# Designing an antibody against CspD

The target is CspD, a bacterial cold shock-like protein.

Target sequence: METGTVKWFNNAKGFGFICPAGGGEDIFAHYSTIQMDGYRTLKAGQKVNFSVHQGPKGNHASLIVPLEEGAKSKKSDPISS

The starting antibody Fv: VH: EVQLVESGGGLVQPGGSLRLSCAASGYTSKYLIYNWVRQAPGKGLEWMGWIFVYNDETIYADSVKGRFTFSLDTSKSTAYLQMNSLRAEDTAVYYCARENGADNYDYWGQGTLVTVSS VL: DIQMTQSPSSLSASVGDRVTITCKASQNINNKLAWYQQKPGKAPKALIYSASSLASGVPYRFSGSGSGTDFTLTISSLQPEDFATYYCQQNDSARATFGQGTKVEIK

This is the structural model for those sequences.
Amino acid sequence: METGTVKWFNNAKGFGFICPAGGGEDIFAHYSTIQMDGYRTLKAGQKVNFSVHQGPKGNHASLIVPLEEGAKSKKSDPISS
Amino acid sequence: EVQLVESGGGLVQPGGSLRLSCAASGYTSKYLIYNWVRQAPGKGLEWMGWIFVYNDETIYADSVKGRFTFSLDTSKSTAYLQMNSLRAEDTAVYYCARENGADNYDYWGQGTLVTVSS
Amino acid sequence: DIQMTQSPSSLSASVGDRVTITCKASQNINNKLAWYQQKPGKAPKALIYSASSLASGVPYRFSGSGSGTDFTLTISSLQPEDFATYYCQQNDSARATFGQGTKVEIK
């Protein structure tokens, strides 16, 4: 839905923040909303697509799809979202 | 201007109980971790554990597990530390500290002194 | 738990001196190391995060370096306000740990 860059992500605690490409406040990201195989994690500077959900304690990412700069393997699948 | 203010410290006998508060104001995000850190007189910093605002998840240091309980009241922007079965070695200044997620604690309260003595 | 060992435990220095404090982790913590300054009767203040990044408002005379297990805090030209105790802290594990501290005193 939106594109952004991971500001930071704490792997041991499973959360971080995303800077939206369009500007605005940083968006809280929890590991449980990351769409990937294996251990769900992000890296600072990583590009992502994400949806924003307005929760009772503030906005957070509800669906996070990692994007691979220069990599083609996952994006070349014709059915991959 | 983010502020954290601890309160509730004082003198208590061994075996007693005490509840500390950490009132937060002025911060821009509520989905963060409150860390509890203590410092015995003349000693270094000791991490005691944390509570996660997002889902109330807690982790405790072994030295306090089973005796101390962290909790939150998000309507008051306040974290609590319930201390039970207090011992002389629990005498310390107690701090709450908030992670900014960049692997450091960017906001600290002023600390509150707990003295456990007969 | 990850043990953090600081060296030296204390040092004496003069204003203008270059001061170096080291911190060693008992296992690889990548760059997940912070440095704090604490003055008597005050809460700790963050100086360095992610091993080498300056916290907001911290003077450029402070710098951090290292990765893995060996880390260094450097004060390039010690100022009167820098006499304090310095702590390293790992946050790579869900269970944070602090070094024992290094007291920097006036010579």

The site is a strand surface bearing aromatic W8, F15, F17, F28 and H30, along with K7, N10 and N59. Loops contribute A12, K13, E25, D26 and K57.

Every structure and binding verdict here is computed rather than measured. Binder residues are marked VH or VL and numbered sequentially along each chain; unmarked residues are the target's. Each variant is made from, and compared with, the best design so far, called the reference.

## The CDR-L3 edge

Q: VL A96 has no steady target contact. Does VL A96L make a better or worse binder?

A: A better one, by prediction, and it becomes the reference. Leucine makes no steady contact either, but the pose shifts. VH K30 takes over from VH S29 against F17, and VH Y31 leaves F28 and K57 to pack against and hydrogen-bond with K7. The effect is presumably indirect.

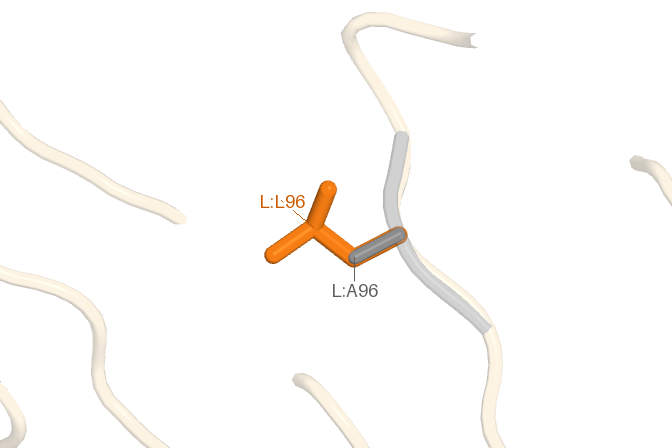
VL A96L, with no target residue near enough to draw; close-ups show old side chains gray, new ones orange and target residues blue. Dashes in these pictures mark polar contacts in a single prediction; the description keeps to bonds found in a majority of the models.

Q: VL S93 grazes A12. Keep, cut or indifferent on VL S93G?

A: Cut; predicted binding worsens. Glycine brushes A12 and K13, and the shifted pose gains hydrogen bonds to K57, H30 and K13. However, VH K30 loses F17 and VH Y31 loses K7, which may matter more.

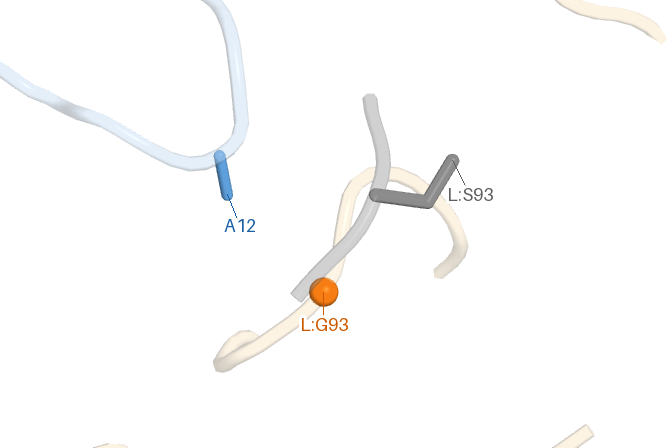
VL S93G beside target A12.

## CDR-H2 and neighbouring loops

Q: VH F52 and VH Y54 pack on F28, the former also on F15 and the latter on F17 while bonding to the N59 backbone. VL S93 grazes A12, and VL A94 shares a backbone hydrogen bond with it. Would VH F52W, VH Y54F, VL S93E and VL A94V tighten or loosen the grip?

A: Loosen it greatly, the prediction says. No reliable pose emerges. Tryptophan might crowd the target's rings, but no single replacement can be blamed.

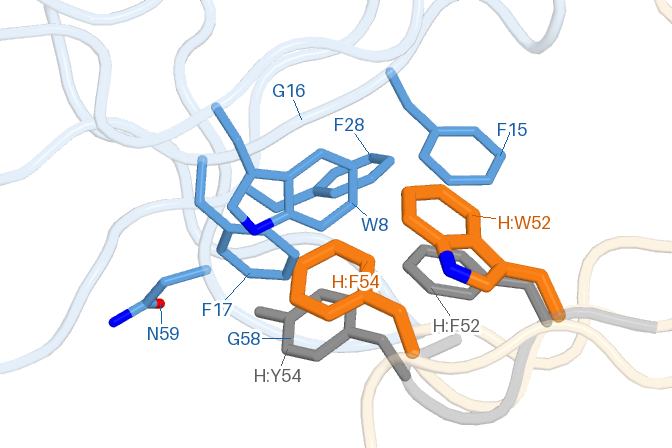
VH Y54F and VH F52W laid onto the earlier pose, near target F15, F17 and F28.

Q: VH W50 lies against K13 and F15, VH G101 and VL A94 bond through their backbones to N10 and A12 respectively, and VH N104 has no steady contact. What happens with VH W50Y, VH G101D, VH N104D and VL A94S?

A: Predicted binding drops sharply. In a different pose, VH Y50 lacks steady contact and VL S94 only skims A12 and K13. VH D101 forms a salt bridge with K7 and a backbone bond to W8, but sits near D26. Lost packing and like-charge repulsion may both contribute.

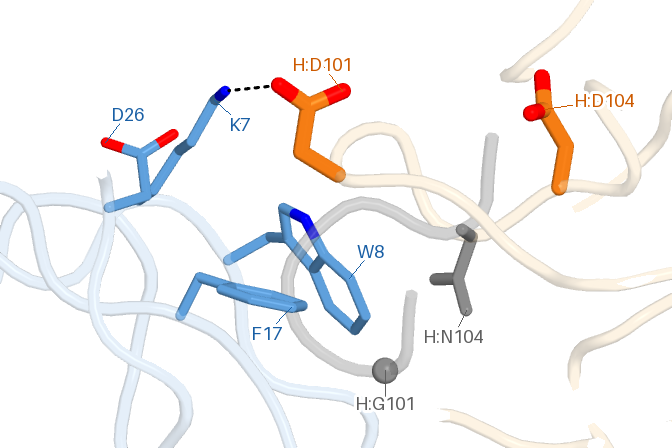
VH G101D and VH N104D, with target K7, W8, F17 and D26.

Q: VL R95, in CDR-L3, makes no steady target contact. What is the expected effect of VL R95L?

A: It is expected to diminish binding greatly. Leucine also stays clear of the target, yet the pose shifts and VH Y31 stops packing on K7. Direct contacts do not explain the loss; arginine may support the loop's shape.

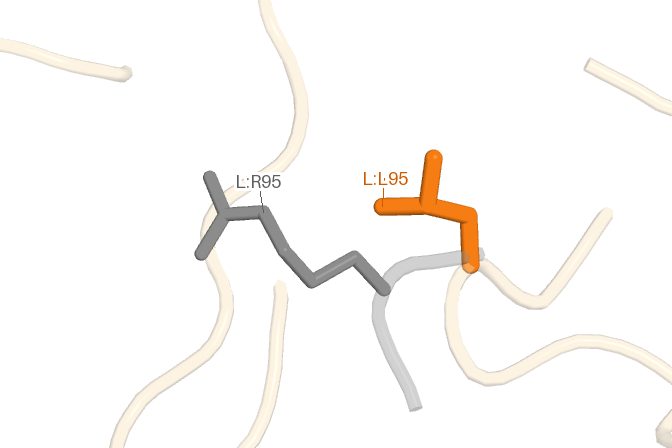
VL R95L, with no target residue within drawing range.

Q: VH I33 packs on K13 and F15, VL N91 and VL S93 graze A12, and VL R95 has no steady contact. How does a variant with VH I33V, VL N91Q, VL S93N and VL R95L compare?

A: It is predicted to bind far more weakly than the reference. These positions keep their contacts, but the pose shifts, costing VH Y31 its packing on K7 and VH A102 its packing on W8. VL R95L, damaging alone, could account for this.

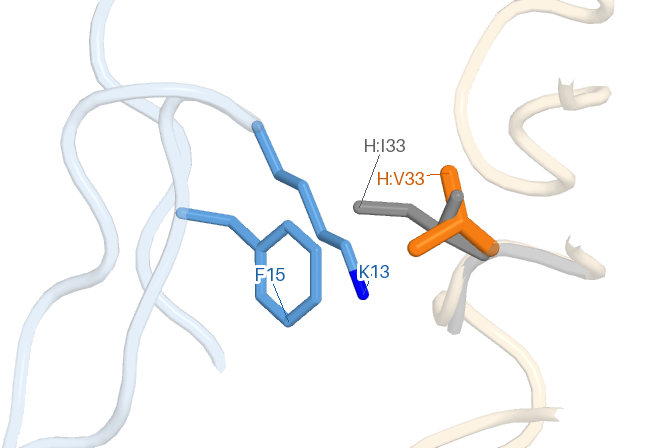
VH I33V beside target K13 and F15.

Q: VH W50 covers K13 and F15, while VH N55 skims F28 and K57. Do VH W50Y and VH N55Y make a better or worse binder?

A: A much worse one, as modelled. VH Y55 packs on F28 and K57, but VH Y50 retains only K13, and VH Y31 stops packing on K7. Both tyrosine variants at VH 50 lose F15, suggesting that tryptophan's larger ring is needed to reach it.

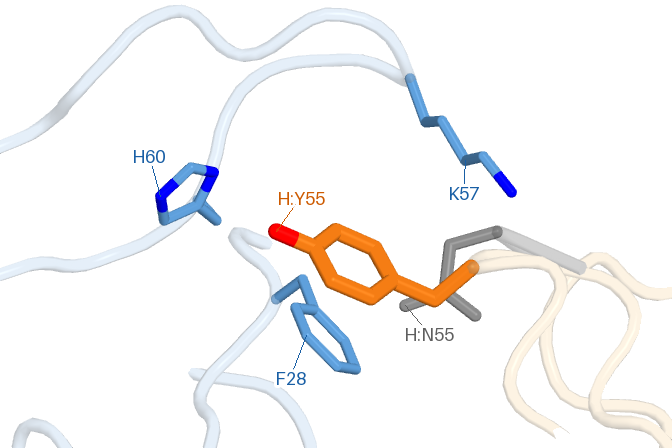
VH N55Y with target F28, K57 and H60.

Q: VH F52 sits against F15 and F28, and VH E57 just reaches F15. Keep, cut or indifferent on VH F52W with VH E57Q?

A: Cut; predicted binding is far worse, with no dependable pose. Tryptophan at VH 52 has now accompanied this result twice, making its bulk a suspect, though it is never tested alone.

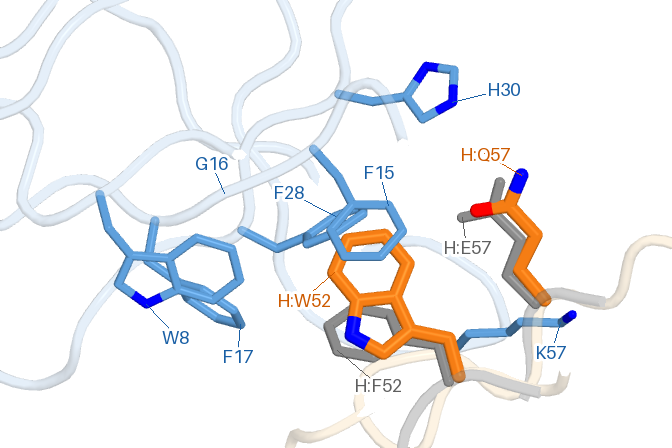
VH F52W and VH E57Q laid onto the earlier pose, near target F15, F17, F28 and K57.

## CDR-H1 and CDR-H3

Q: VH Y31 hydrogen-bonds to K7 and D26 and packs on K7, W8 and F17. Would VH Y31M tighten or loosen the grip?

A: Loosen it greatly, by prediction. Methionine holds no steady contact. As the pose shifts, VH L32 reaches F17 and F28 and VH F52 reaches H30, but VH Y54 loses F17 and N59. Tyrosine probably fits because it offers both a flat ring and a hydroxyl.

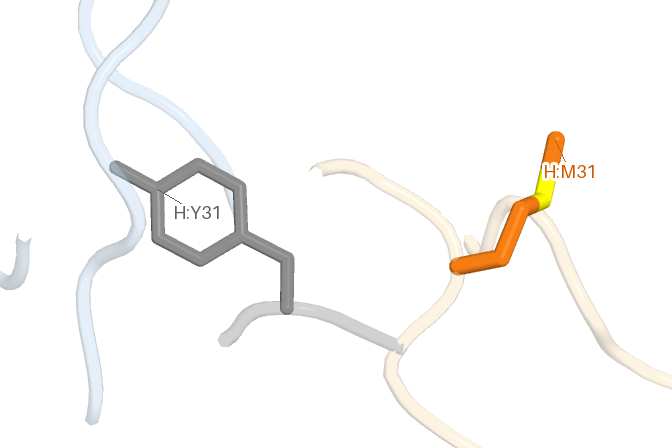
VH Y31M, with no target residue close enough to show.

Q: VH K30 rests on F17. What happens with VH K30T?

A: Predicted binding decreases. The pose is different, with threonine bonding to the K57 backbone instead. A short, branched side chain probably cannot lie across F17 as lysine does.

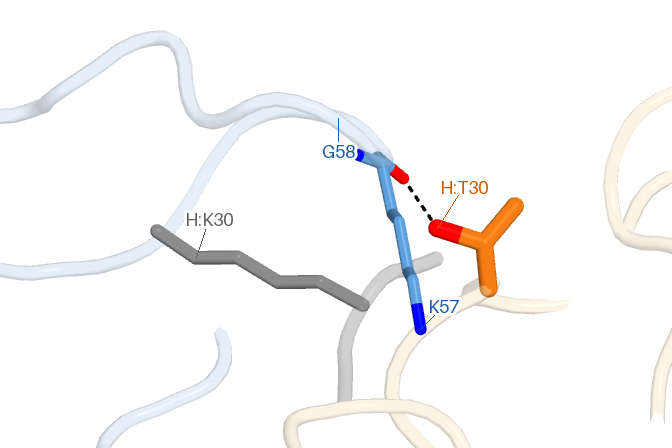
VH K30T with target K57 and G58.

Q: The backbone of VH G101 bonds to N10. What is the expected effect of VH G101D alone?

A: It is expected to diminish binding severely, and no trustworthy pose results. Aspartate may restrict a backbone that needs glycine's freedom, or place charge unfavourably.

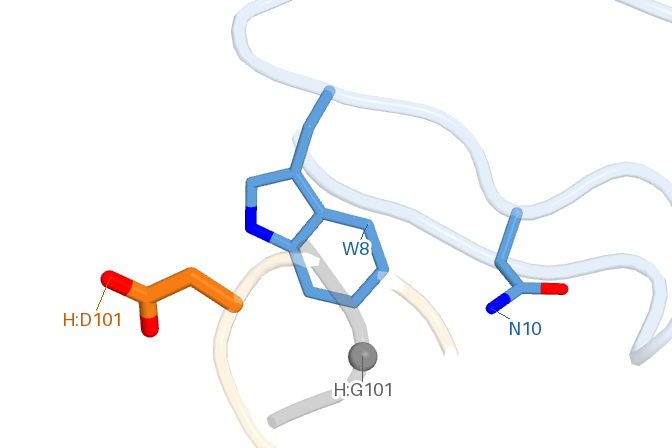
VH G101D laid onto the earlier pose, beside target W8 and N10.

Q: With VH G101 bonded to N10 and VL S93 grazing A12, how does a variant with VH G101N and VL S93I compare?

A: It is predicted to bind more weakly than the reference. In a shifted pose, asparagine packs on W8 and bonds to N10, while isoleucine only brushes A12. These contacts do not explain the decline, though it fits a preference for glycine at VH 101.

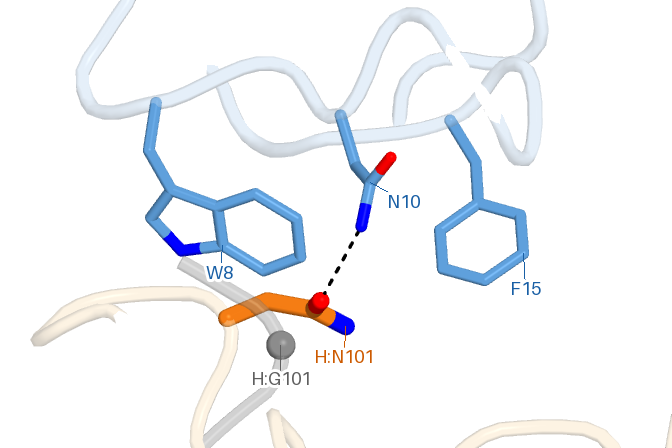
VH G101N with target W8, N10 and F15.

## The aromatic face and its surroundings

Q: VH Y54 packs on F17 and F28 and bonds to the N59 backbone, and VH E57 grazes F15. VH T28 and VL A55 lack steady contacts. Do VH T28I, VH Y54F, VH E57M and VL A55V make a better or worse binder?

A: A better one, by prediction, and all four carry forward. VH F54 gives up the hydrogen bond but keeps both rings and adds G58, while VH M57 packs on F15. The other two remain out of contact. Nonpolar side chains plausibly suit this face, although no replacement is isolated.

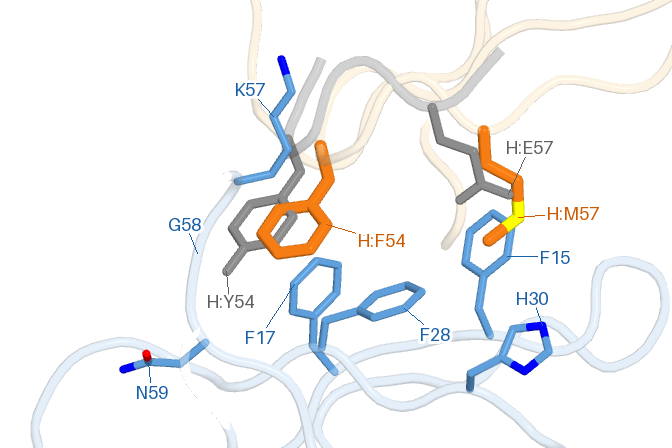
VH Y54F and VH E57M among target F15, F17, F28 and G58.

Q: VH F54 contacts F17, F28 and G58, and VL A94 bonds to A12 and packs on K13. VL N31 and VL L96 have no steady contact. Keep, cut or indifferent on VH F54R, VL N31F, VL A94Q and VL L96F?

A: Cut; predicted binding falls steeply, leaving no credible pose. Arginine may fit poorly among the rings and near K57, but the cause is unresolved.

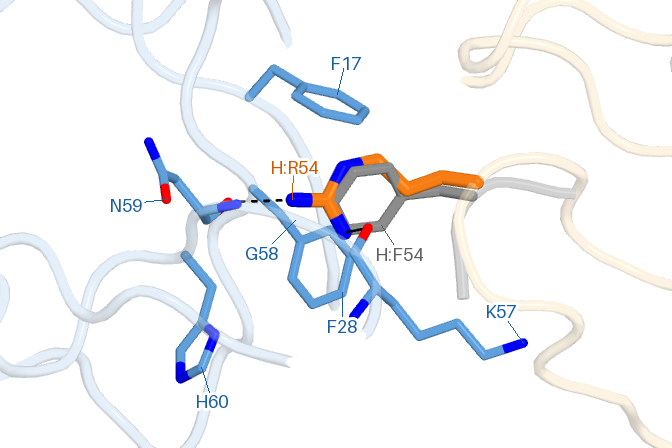
VH F54R near target F17, F28 and K57.

Q: VH Y105 and VH D106, in CDR-H3, make no steady contact. Would VH Y105R and VH D106L tighten or loosen the grip?

A: Tighten it, the prediction says, and this variant becomes the reference. Neither new residue contacts the target steadily, but VH N104 gains a hydrogen bond to N10. The pair may subtly reposition the loop.

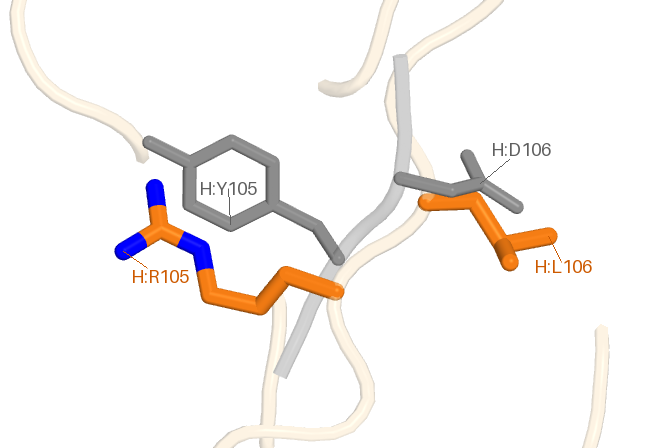
VH Y105R and VH D106L, with no target residue near enough to appear.

Q: VH F52 packs on F15, F17 and F28, and VH N55 on K57. VH E99 forms a salt bridge with K13, and VL S93 grazes A12. What happens with VH F52A, VH N55E, VH E99R and VL S93A?

A: Predicted binding decreases drastically, and the pose is unresolved. Removing a central ring and facing K13 with a positive charge are both plausible causes.

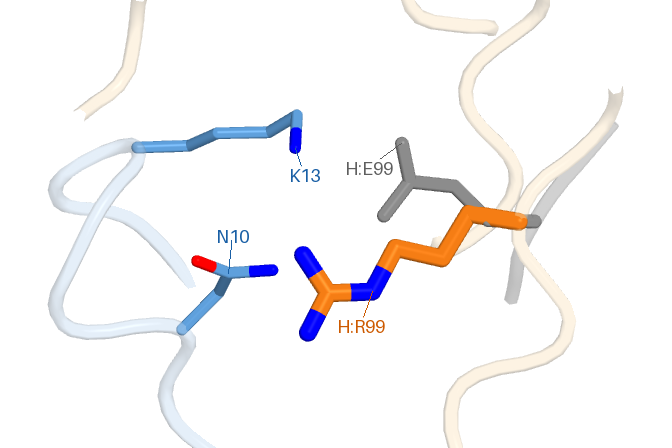
VH E99R laid onto the earlier pose, beside target N10 and K13.

Q: VH Y31 touches K7, W8, F17 and D26, and VH F54 packs on F17 and F28. What is the expected effect of VH Y31G with VH F54I?

A: They are expected to diminish binding greatly. Glycine makes no steady contact, and isoleucine keeps only F28. The shifted pose adds hydrogen bonds to K57 and K13, but VH F52, VH N55 and VH M57 each lose packing. As with methionine, losing tyrosine at VH 31 probably removes an anchor.

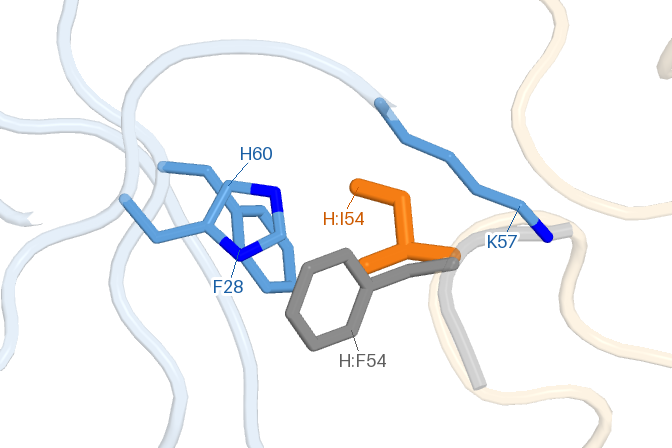
VH F54I with target F28, K57 and H60.

## What CspD wants from a binder

The best design carries VH T28I, VH Y54F, VH E57M, VH Y105R, VH D106L, VL A55V and VL A96L. It is predicted to bind far better than the start, with a confidently modelled interface.

Final sequence: VH: EVQLVESGGGLVQPGGSLRLSCAASGYISKYLIYNWVRQAPGKGLEWMGWIFVFNDMTIYADSVKGRFTFSLDTSKSTAYLQMNSLRAEDTAVYYCARENGADNRLYWGQGTLVTVSS VL: DIQMTQSPSSLSASVGDRVTITCKASQNINNKLAWYQQKPGKAPKALIYSASSLVSGVPYRFSGSGSGTDFTLTISSLQPEDFATYYCQQNDSARLTFGQGTKVEIK

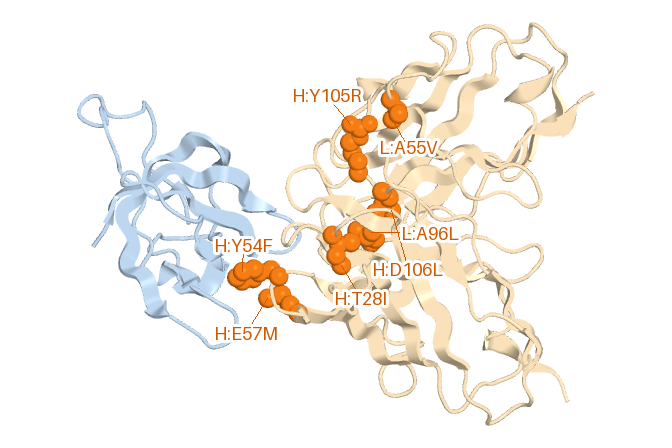
The final complex, target pale blue and binder pale orange, with changed side chains as orange spheres.

The predictions favor covering F15, F17 and F28 with rings and nonpolar chains: phenylalanine at VH 52 and VH 54, isoleucine at VH 33 and methionine at VH 57. Tyrosine at VH 31 ties K7, W8, F17 and D26 together, and tryptophan at VH 50 packs on K13.

Around that face, they favor complementary charges. VH K30 meets E25 and D26, VH D56 meets K57, and VH E99 meets K13. Small residues suit the edge, where VH G101 bonds to N10, VH A102 packs on W8 and VL A94 bonds to A12.

They disfavor removing the VH 31 ring, shortening VH K30, putting aspartate at VH 101, or making VL 93 glycine or VL 95 leucine. Resizing VH W50 or VH F52 also looks risky, though only combinations test it. Residues without target contacts can matter in either direction, and extra hydrogen bonds do not ensure better predicted binding.